The target is an acylphosphatase from Virgibacillus.

Target sequence: MITNIMVSGIVQGVGFRYATKQRAEVLNLKGYATNNADGTVSIRVDGENEQIQRFITEITNNPTQFGRVDHIDVSTINTKEDYHGFSIK

Starting nanobody, numbered sequentially rather than by an antibody scheme: QVQLQESGGGLVQAGGSLRLSCVASGRLSSDTARVWFRQAPGKERKFVAAIRRETKIYAESVKGRFTISRDNAKNTVHLQMNSLKPEDTAVYYCHSYDKSAGEHYWGKGTQVTVSS

Here is the predicted structure of the unmutated complex.
């Protein structure tokens, strides 16, 4: 099961994707984070459900020092993609 | 070590309201997100709502019906649930992450049952 998270706020140019990757790796989650043209960040994450819940709370908490999370949209998607680690795209 | 405790669950008819509370046993700064998840029978836990400072975030399925709020003096967050549907039947859990301590805190959950 893959969780899709869209994050808006001050989330580009502040190390947000890098901080997100670090948290995902600590939580043993796979997937990716990517900047969108509208200034949001899209995250896909796969792993154990409790670790995904911890990750959602950490993202809501803002994993960066200087960014700001104003909104998240969390959904579940049914995809066959197989991720090898957590990457920045 | 912070402990979270939910209360306010119960049995209610569809269309009714309930107000959940989550009390933290120690101080959590307003910069610490307070998050509600729920787990319907046989399902995975899913995000419901979150509050951090003045930012309030809701899952699409509850937007317009649920309102999250925070009372910092009492270390408490509330989830006001209006226009309840049978689909809202679940155990509701509160959760937080203290970034400075590197620690996650979960409540034990409170049951909400919505009858048709």
């Amino acid at each position: 099961m893959i969780t899709n998270i869209m994050v808006s706020g001050i989330v580009q140019g502040v190390g947000f994707r890098y901080a997100t990757k670090q948290r995902a790796e600590v939580l043993n989650l796979k997937g990716y984070a990517t900047n969108n043209a509208d200034g949001t960040v899209s995250i896909r994450v796969d792993g154990e459900n409790e670790q995904i819940q911890r990750f959602i709370t950490e993202i809501t908490n803002n994993p960066t020092q200087f960014g700001r999370v104003d909104h998240i949209d969390v959904s579940t998607i049914n995809t066959k993609e197989d991720y090898h680690g957590f990457s920045i795209k | 070590q912070v402990q979270l405790q939910e209360s306010g669950g119960g049995l209610v008819q569809a269309g009714g309201s309930l107000r959940l509370s989550c009390v933290a046993s120690g101080r959590l700064s307003s910069d610490t997100a307070r998050v509600w998840f729920r787990q319907a029978p046989g399902k995975e836990r899913k995000f419901v709502a979150a509050i951090r400072r003045e930012t309030k975030i809701y899952a699409e399925s509850v937007k317009g019906r649920f309102t999250i709020s925070r009372d910092n003096a009492k270390n408490t967050v509330h989830l006001q649930m209006n226009s309840l549907k049978p689909e809202d039947t679940a155990v509701y859990y509160c959760h937080s992450y203290d970034k400075s301590a590197g620690e996650h805190y979960w409540g034990k959950g409170t049951q909400v049952t919505v009858s048709s």

All structures and effects on binding described here come from computation, not from measurement.

## Variant 1

What does R52->Y/K99->T, in CDR2 and CDR3, do to the starting nanobody?

It is predicted to destabilize the complex, so the starting design remains the reference, the best design so far. Binder R52 and K99 hydrogen bond to the backbone of target N61 and N62, respectively, whereas both replacements only rest against N61. Losing those bonds may be the cost, though the mutations cannot be judged separately.

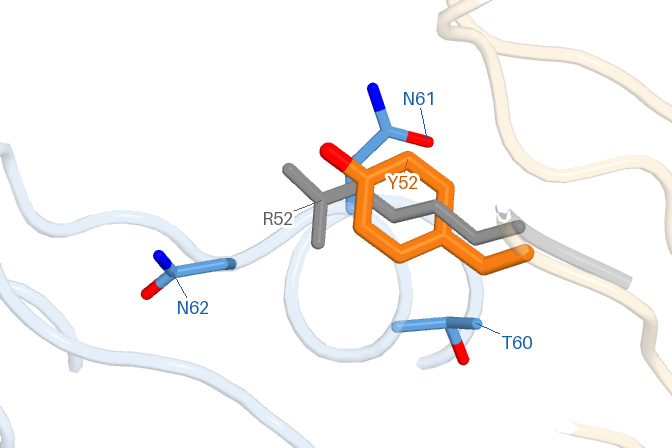
R52->Y near target T60, N61 and N62, with the old side chain gray, the new one orange and target residues blue. The close-ups each come from a single predicted structure, whose polar contacts are dashed; some don't hold up in repeat predictions, and the text doesn't count them.

## Variant 2

How does the CDR2 pair E54->R/I57->T fare?

Predicted binding is improved, and both mutations enter the reference. Binder position 54 has no lasting contact before or after. At binder position 57, threonine keeps isoleucine's packing against target H71 and I72 and adds a hydrogen bond to H71. That bond plausibly helps, but the charge reversal at 54 may contribute too.

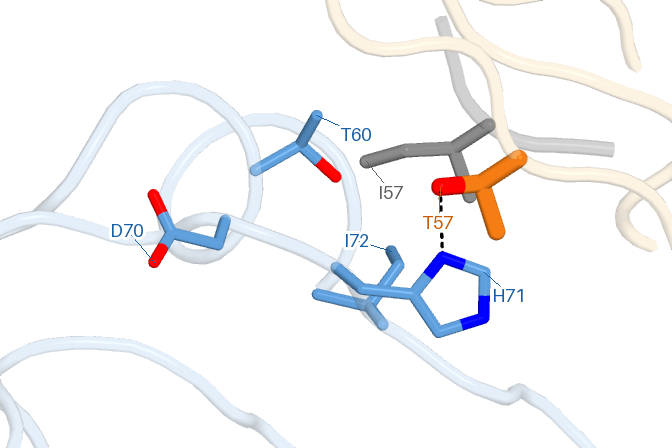
I57->T beside target T60, D70, H71 and I72.

## Variant 3

What happens with Y97->Q in CDR3?

The mutation is computed to be unfavorable and is dropped. Binder Y97 lies against target E58 and N61, and its backbone hydrogen bonds to N61. Glutamine keeps the backbone bond and the E58 contact, but trades the packing on N61 for a side-chain hydrogen bond. Binder K99 also loses a bond to the target backbone at T64 and gains one at N61, a shift that may share the cost.

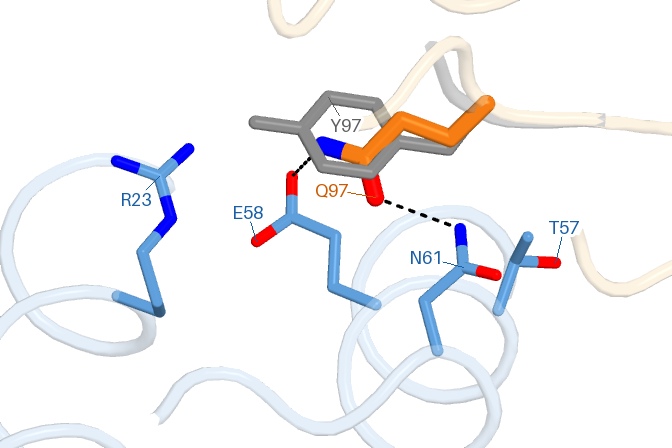
Y97->Q with target R23, T57, E58 and N61.

## Variant 4

How does the complex respond to A33->M in CDR1?

This variant is predicted to bind far worse, and alanine stays. Binder A33 sits against target T60 and N61, its backbone hydrogen bonded to N61. Methionine reaches target T57 as well, but the bond disappears, as do contacts of binder V35, F37 and R45 along the same target helix. The longer side chain probably props the surfaces apart.

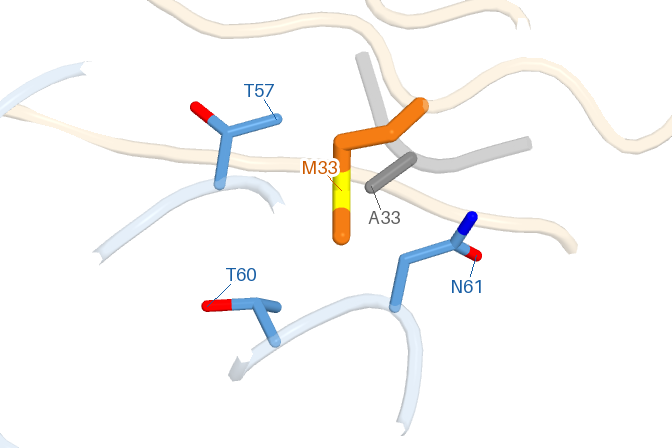
A33->M next to target T57, T60 and N61.

## Variant 5

What is the effect of R52->K in CDR2?

Predicted binding is essentially unchanged, and the reference keeps arginine. Both side chains are long and positively charged, and both lean on target N61, which may make them interchangeable here.

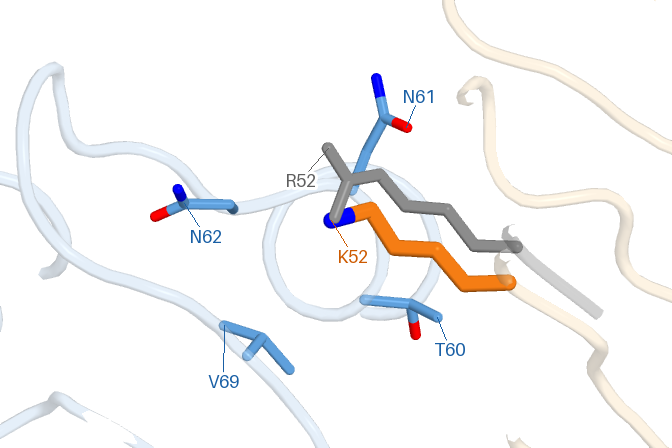
R52->K with target T60, N61, N62 and V69.

## Variant 6

What comes of T55->F, also in CDR2?

It is predicted to stabilize the complex and joins the reference. Binder T55 touches target D70 and hydrogen bonds to its backbone. Phenylalanine gives up that bond but spreads across target T60, V69, D70 and H71, while binder R52 gains contact with T60. Covering this wider patch with a nonpolar ring appears to outweigh the lost bond.

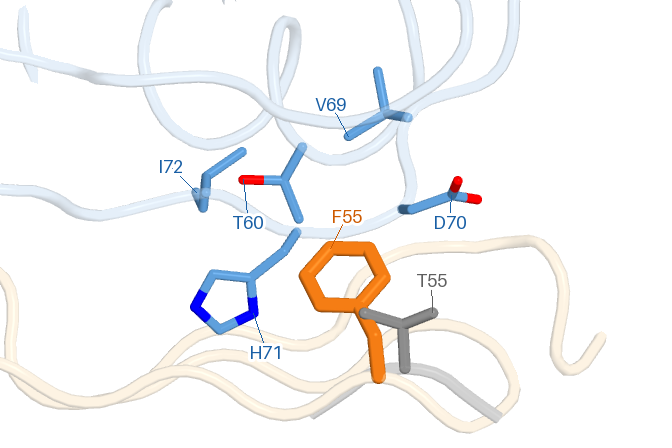
T55->F among target T60, V69, D70, H71 and I72.

## Variant 7

Does D31->P/R52->K, spanning CDR1 and CDR2, make a difference?

The pair is computed to be about neutral and is not kept. Binder D31 only grazes target N61, and proline makes no persistent contact. Binder K52 stays against target N61 and exchanges arginine's packing on T60 for hydrogen bonds to the backbone of both residues. These new bonds bring no evident net gain.

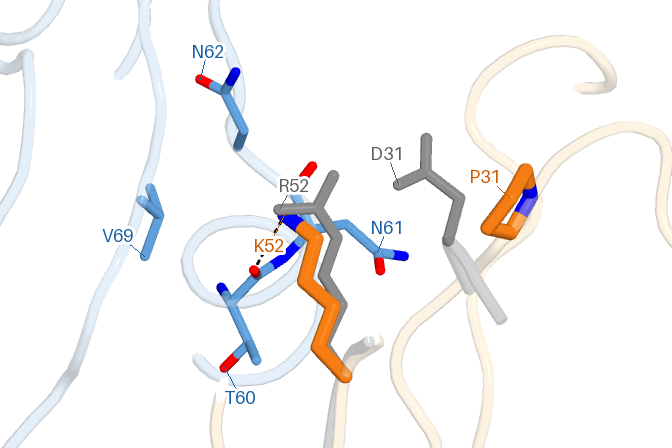
D31->P/R52->K with target T60, N61, N62 and V69.

## Variant 8

What if T57->I restores the starting residue at this CDR2 position?

Predicted binding is greatly reduced, so threonine stays. In the current reference, binder T57 hydrogen bonds to the backbone of target I72. Isoleucine touches target H71 and I72 but has no hydroxyl to offer, and binder R52, F55 and Y97 each lose some packing. This isolated mutation suggests that a small polar partner suits the target strand better than extra hydrophobic bulk.

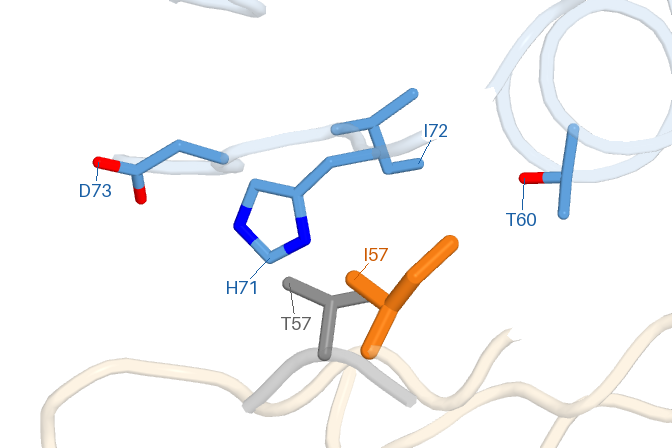
T57->I beside target T60, H71, I72 and D73.

## Variant 9

How does H104->W in CDR3 compare with the reference?

It is computed to be strongly unfavorable and is discarded. Binder H104 rests against target R54 and E58 and hydrogen bonds to E58. Tryptophan touches both and extends to target L27, but loses the bond. The added surface apparently cannot replace that polar match, and the bulkier ring may also disturb the fit.

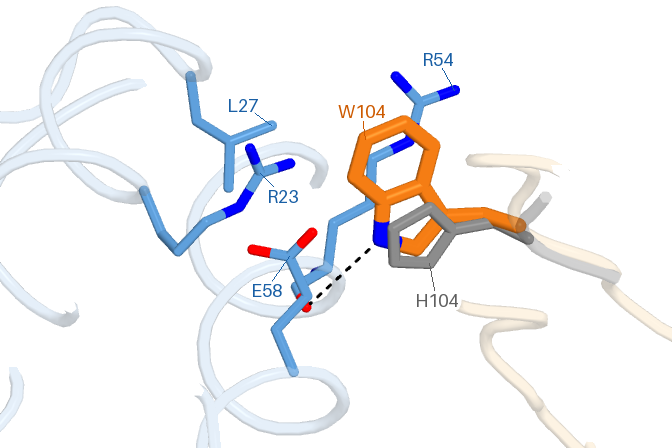
H104->W with target R23, L27, R54 and E58.

## Variant 10

What does T32->P do in CDR1?

The variant is predicted to bind about as well as the reference, which stands. Threonine and proline alike merely brush target N61, so this side chain seems peripheral. Binder R45 and R52 gain hydrogen bonds to target Q53 and N61, respectively, without a clear benefit.

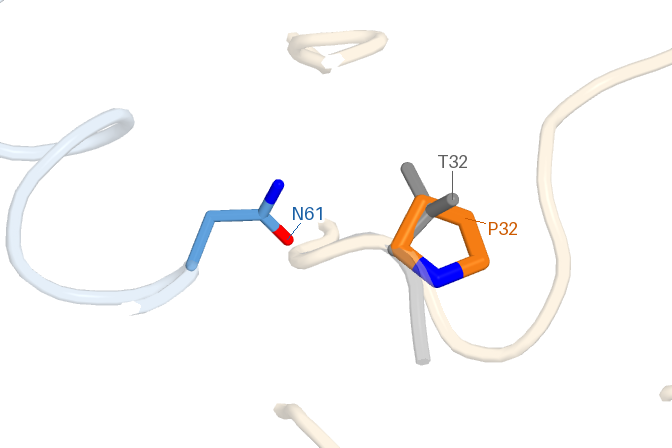
T32->P near target N61.

## Variant 11

And Y97->F, which removes a hydroxyl from CDR3?

Predicted binding holds level, and tyrosine is retained. Phenylalanine makes the same contacts with target E58 and N61, including the hydrogen bond from its own backbone to N61. The hydroxyl therefore looks dispensable.

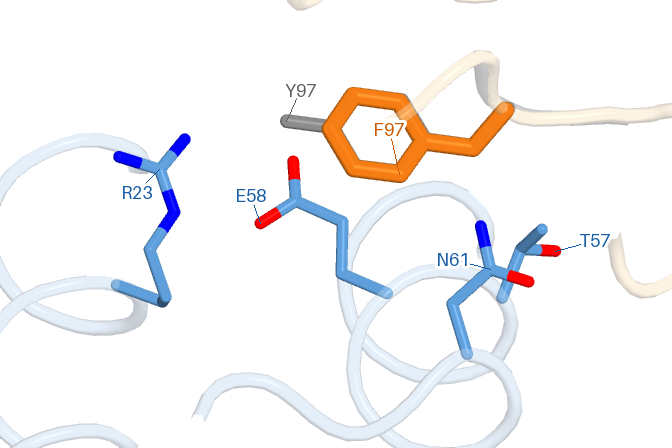
Y97->F with target R23, T57, E58 and N61.

## Variant 12

What follows from F55->T/Y97->W, in CDR2 and CDR3?

Together they are predicted to destabilize the complex, and neither is adopted. Binder T55 regains its bond to the backbone of target D70 but gives up T60, V69 and H71. Binder W97 still lies against target E58 and N61, though without the backbone hydrogen bond. Variant 6 points to the missing phenylalanine as a likely cause, while tryptophan's share is unknown.

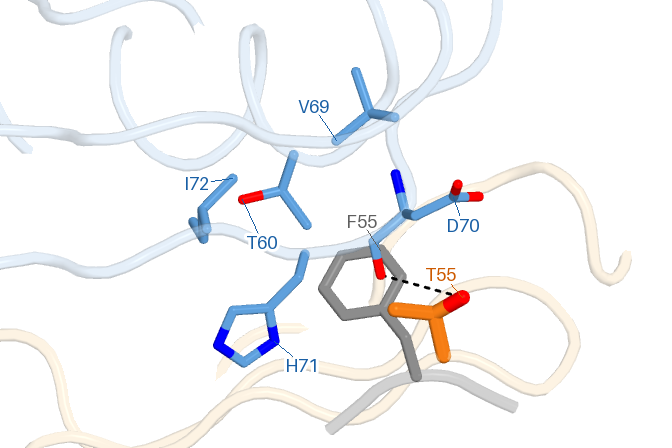
F55->T among target T60, V69, D70, H71 and I72.

## Variant 13

Does D31->L in CDR1 change anything?

Its computed effect is negligible, and the reference is kept. Leucine, like aspartate, only skims target N61. Binder position 31 seems too far toward the rim for the loss of its charge to matter much.

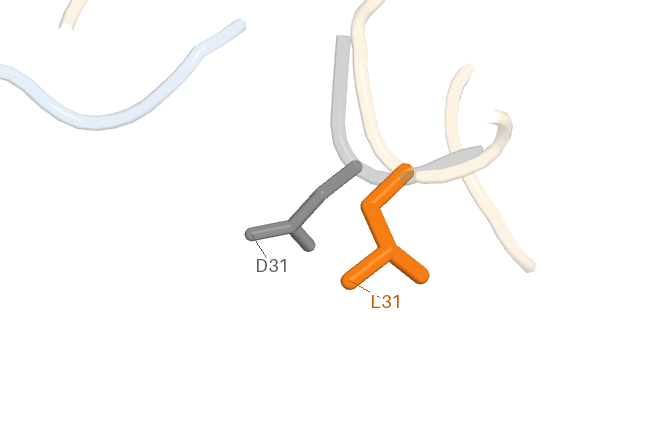
D31->L, with no target residue close enough to be drawn.

## Variant 14

How does T57->L/Y97->F, in CDR2 and CDR3, turn out?

This pair is predicted to bind much worse and is set aside. Binder L57 contacts target H71 and I72 but loses threonine's bond to the I72 backbone. Binder F97 keeps its backbone bond to target N61 but no longer packs against it. Since Y97->F alone is neutral, leucine is the likelier cause, echoing isoleucine at the same position.

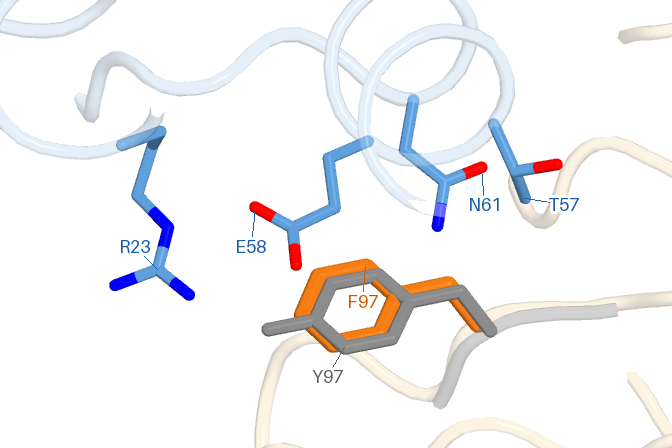
Y97->F beside target R23, T57, E58 and N61.

## Variant 15

What about T57->N/H104->R in the same two loops?

Predicted binding is sharply reduced, and the reference stands. Binder N57 hydrogen bonds to target H71 and the I72 backbone, yet nearby binder F55 loses contact with target T60, V69 and H71. Binder R104 forms a salt bridge with target E58 but brings its positive charge close to target R23 and R54. Repulsion, lost packing or both could be responsible.

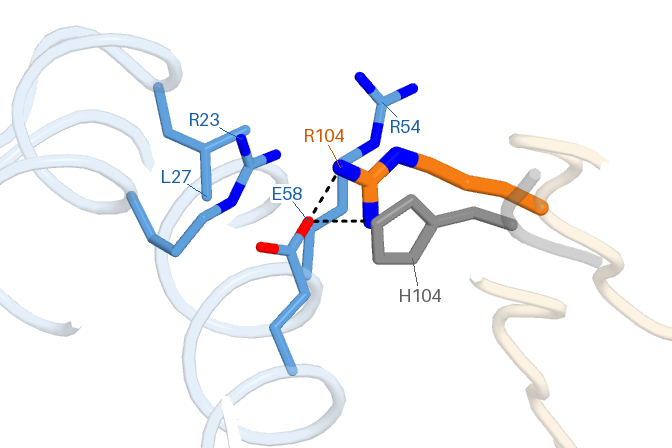
H104->R with target R23, L27, R54 and E58.

## Variant 16

What results from S96->R/Y97->K, adjacent mutations in CDR3?

The combination is computed to be roughly neutral and is not carried forward. Binder S96 has only a glancing contact with target T57, and arginine finds no stable partner. Binder K97 keeps the E58 contact and the backbone bond to N61 on the target. Its charge may suit the acidic E58, but the contacts do not clearly explain why this pair is tolerated when Y97->Q is not.

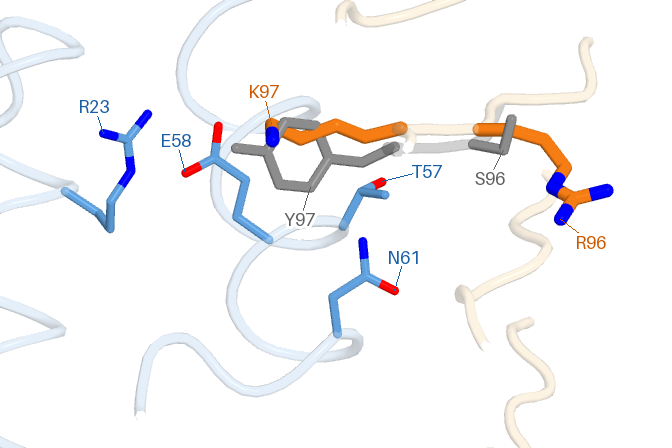
S96->R/Y97->K with target R23, T57, E58 and N61.

## Variant 17

Where does R52->Q in CDR2 lead?

The variant is predicted to bind better and becomes the reference. Arginine's packing against target T60 and N61 gives way to a hydrogen bond from glutamine to the T60 backbone. Binder R54 also settles against target R68, despite their like charges. Lysine bonds to the same backbone in variant 7 without a gain, so glutamine's shorter, uncharged side chain may matter as well.

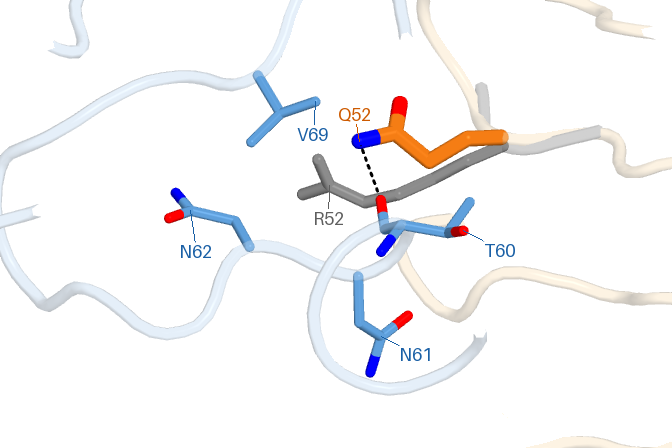
R52->Q near target T60, N61, N62 and V69.

## Variant 18

What does V35->L in CDR1 bring?

It is predicted to destabilize the complex severely, so valine stays. Binder V35 touches target T57, and leucine reaches I56 and T60 too. Meanwhile, binder R54 loses its salt bridge with target D70 and its contact with R68. The extra bulk against the helix may shift the binder enough to disturb CDR2.

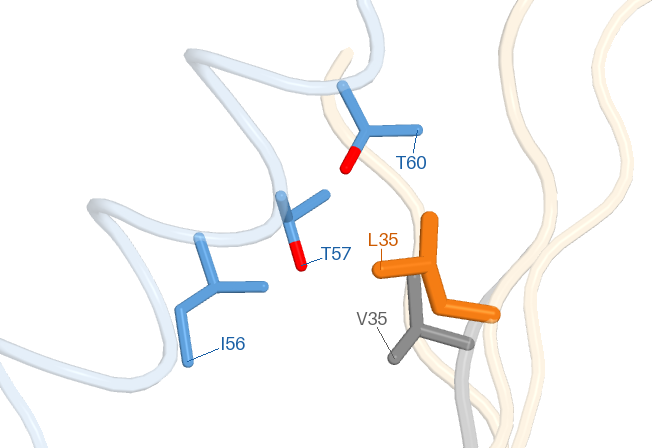
V35->L against target I56, T57 and T60.

## The resulting design

Which design comes out best overall?

Variant 17 does, carrying R52->Q/E54->R/T55->F/I57->T. It is predicted to bind far better than the starting nanobody, and its interface is modelled with confidence.

Final sequence: QVQLQESGGGLVQAGGSLRLSCVASGRLSSDTARVWFRQAPGKERKFVAAIQRRFKTYAESVKGRFTISRDNAKNTVHLQMNSLKPEDTAVYYCHSYDKSAGEHYWGKGTQVTVSS

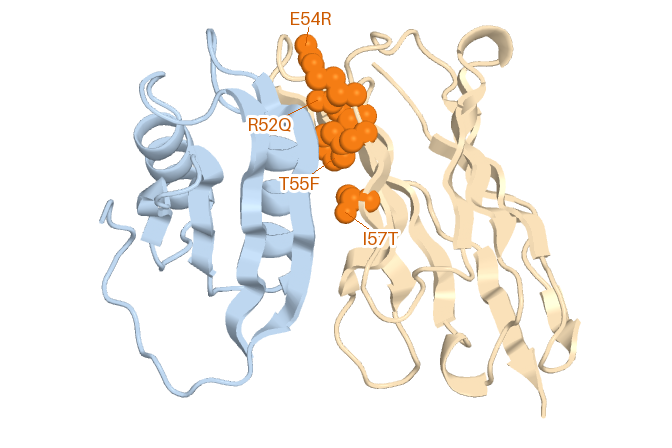
The final complex, with the target pale blue, the binder pale orange and the side chains that differ from the start as orange spheres.

## Design preferences

What does this target want from a binder?

Along the target strand from R68 to V74 and at nearby T60, the predictions favor a CDR2 that combines packing with bonds to the target backbone. Binder position 55 is best served by an aromatic ring, 57 by a small hydroxyl-bearing threonine that bonds to target I72, and 52 by a neutral glutamine that bonds to target T60. Binder R54 pairs with target D70, though its own contribution is never isolated.

Against the target helix, the predictions favor small side chains at binder 33 and 35, and histidine at 104 to bond with target E58. Binder F37, R45, F47, H95 and W106 also line this helix but are untested. Binder 97 accepts tyrosine or phenylalanine, and 31 and 32 tolerate the changes tried.

The predictions argue against added bulk at binder 33, 35 and 104, isoleucine or leucine at 57, glutamine at 97, and possibly a positive charge at 104. Reaching more target residues tends not to pay when it costs the hydrogen bonds and packing already in place.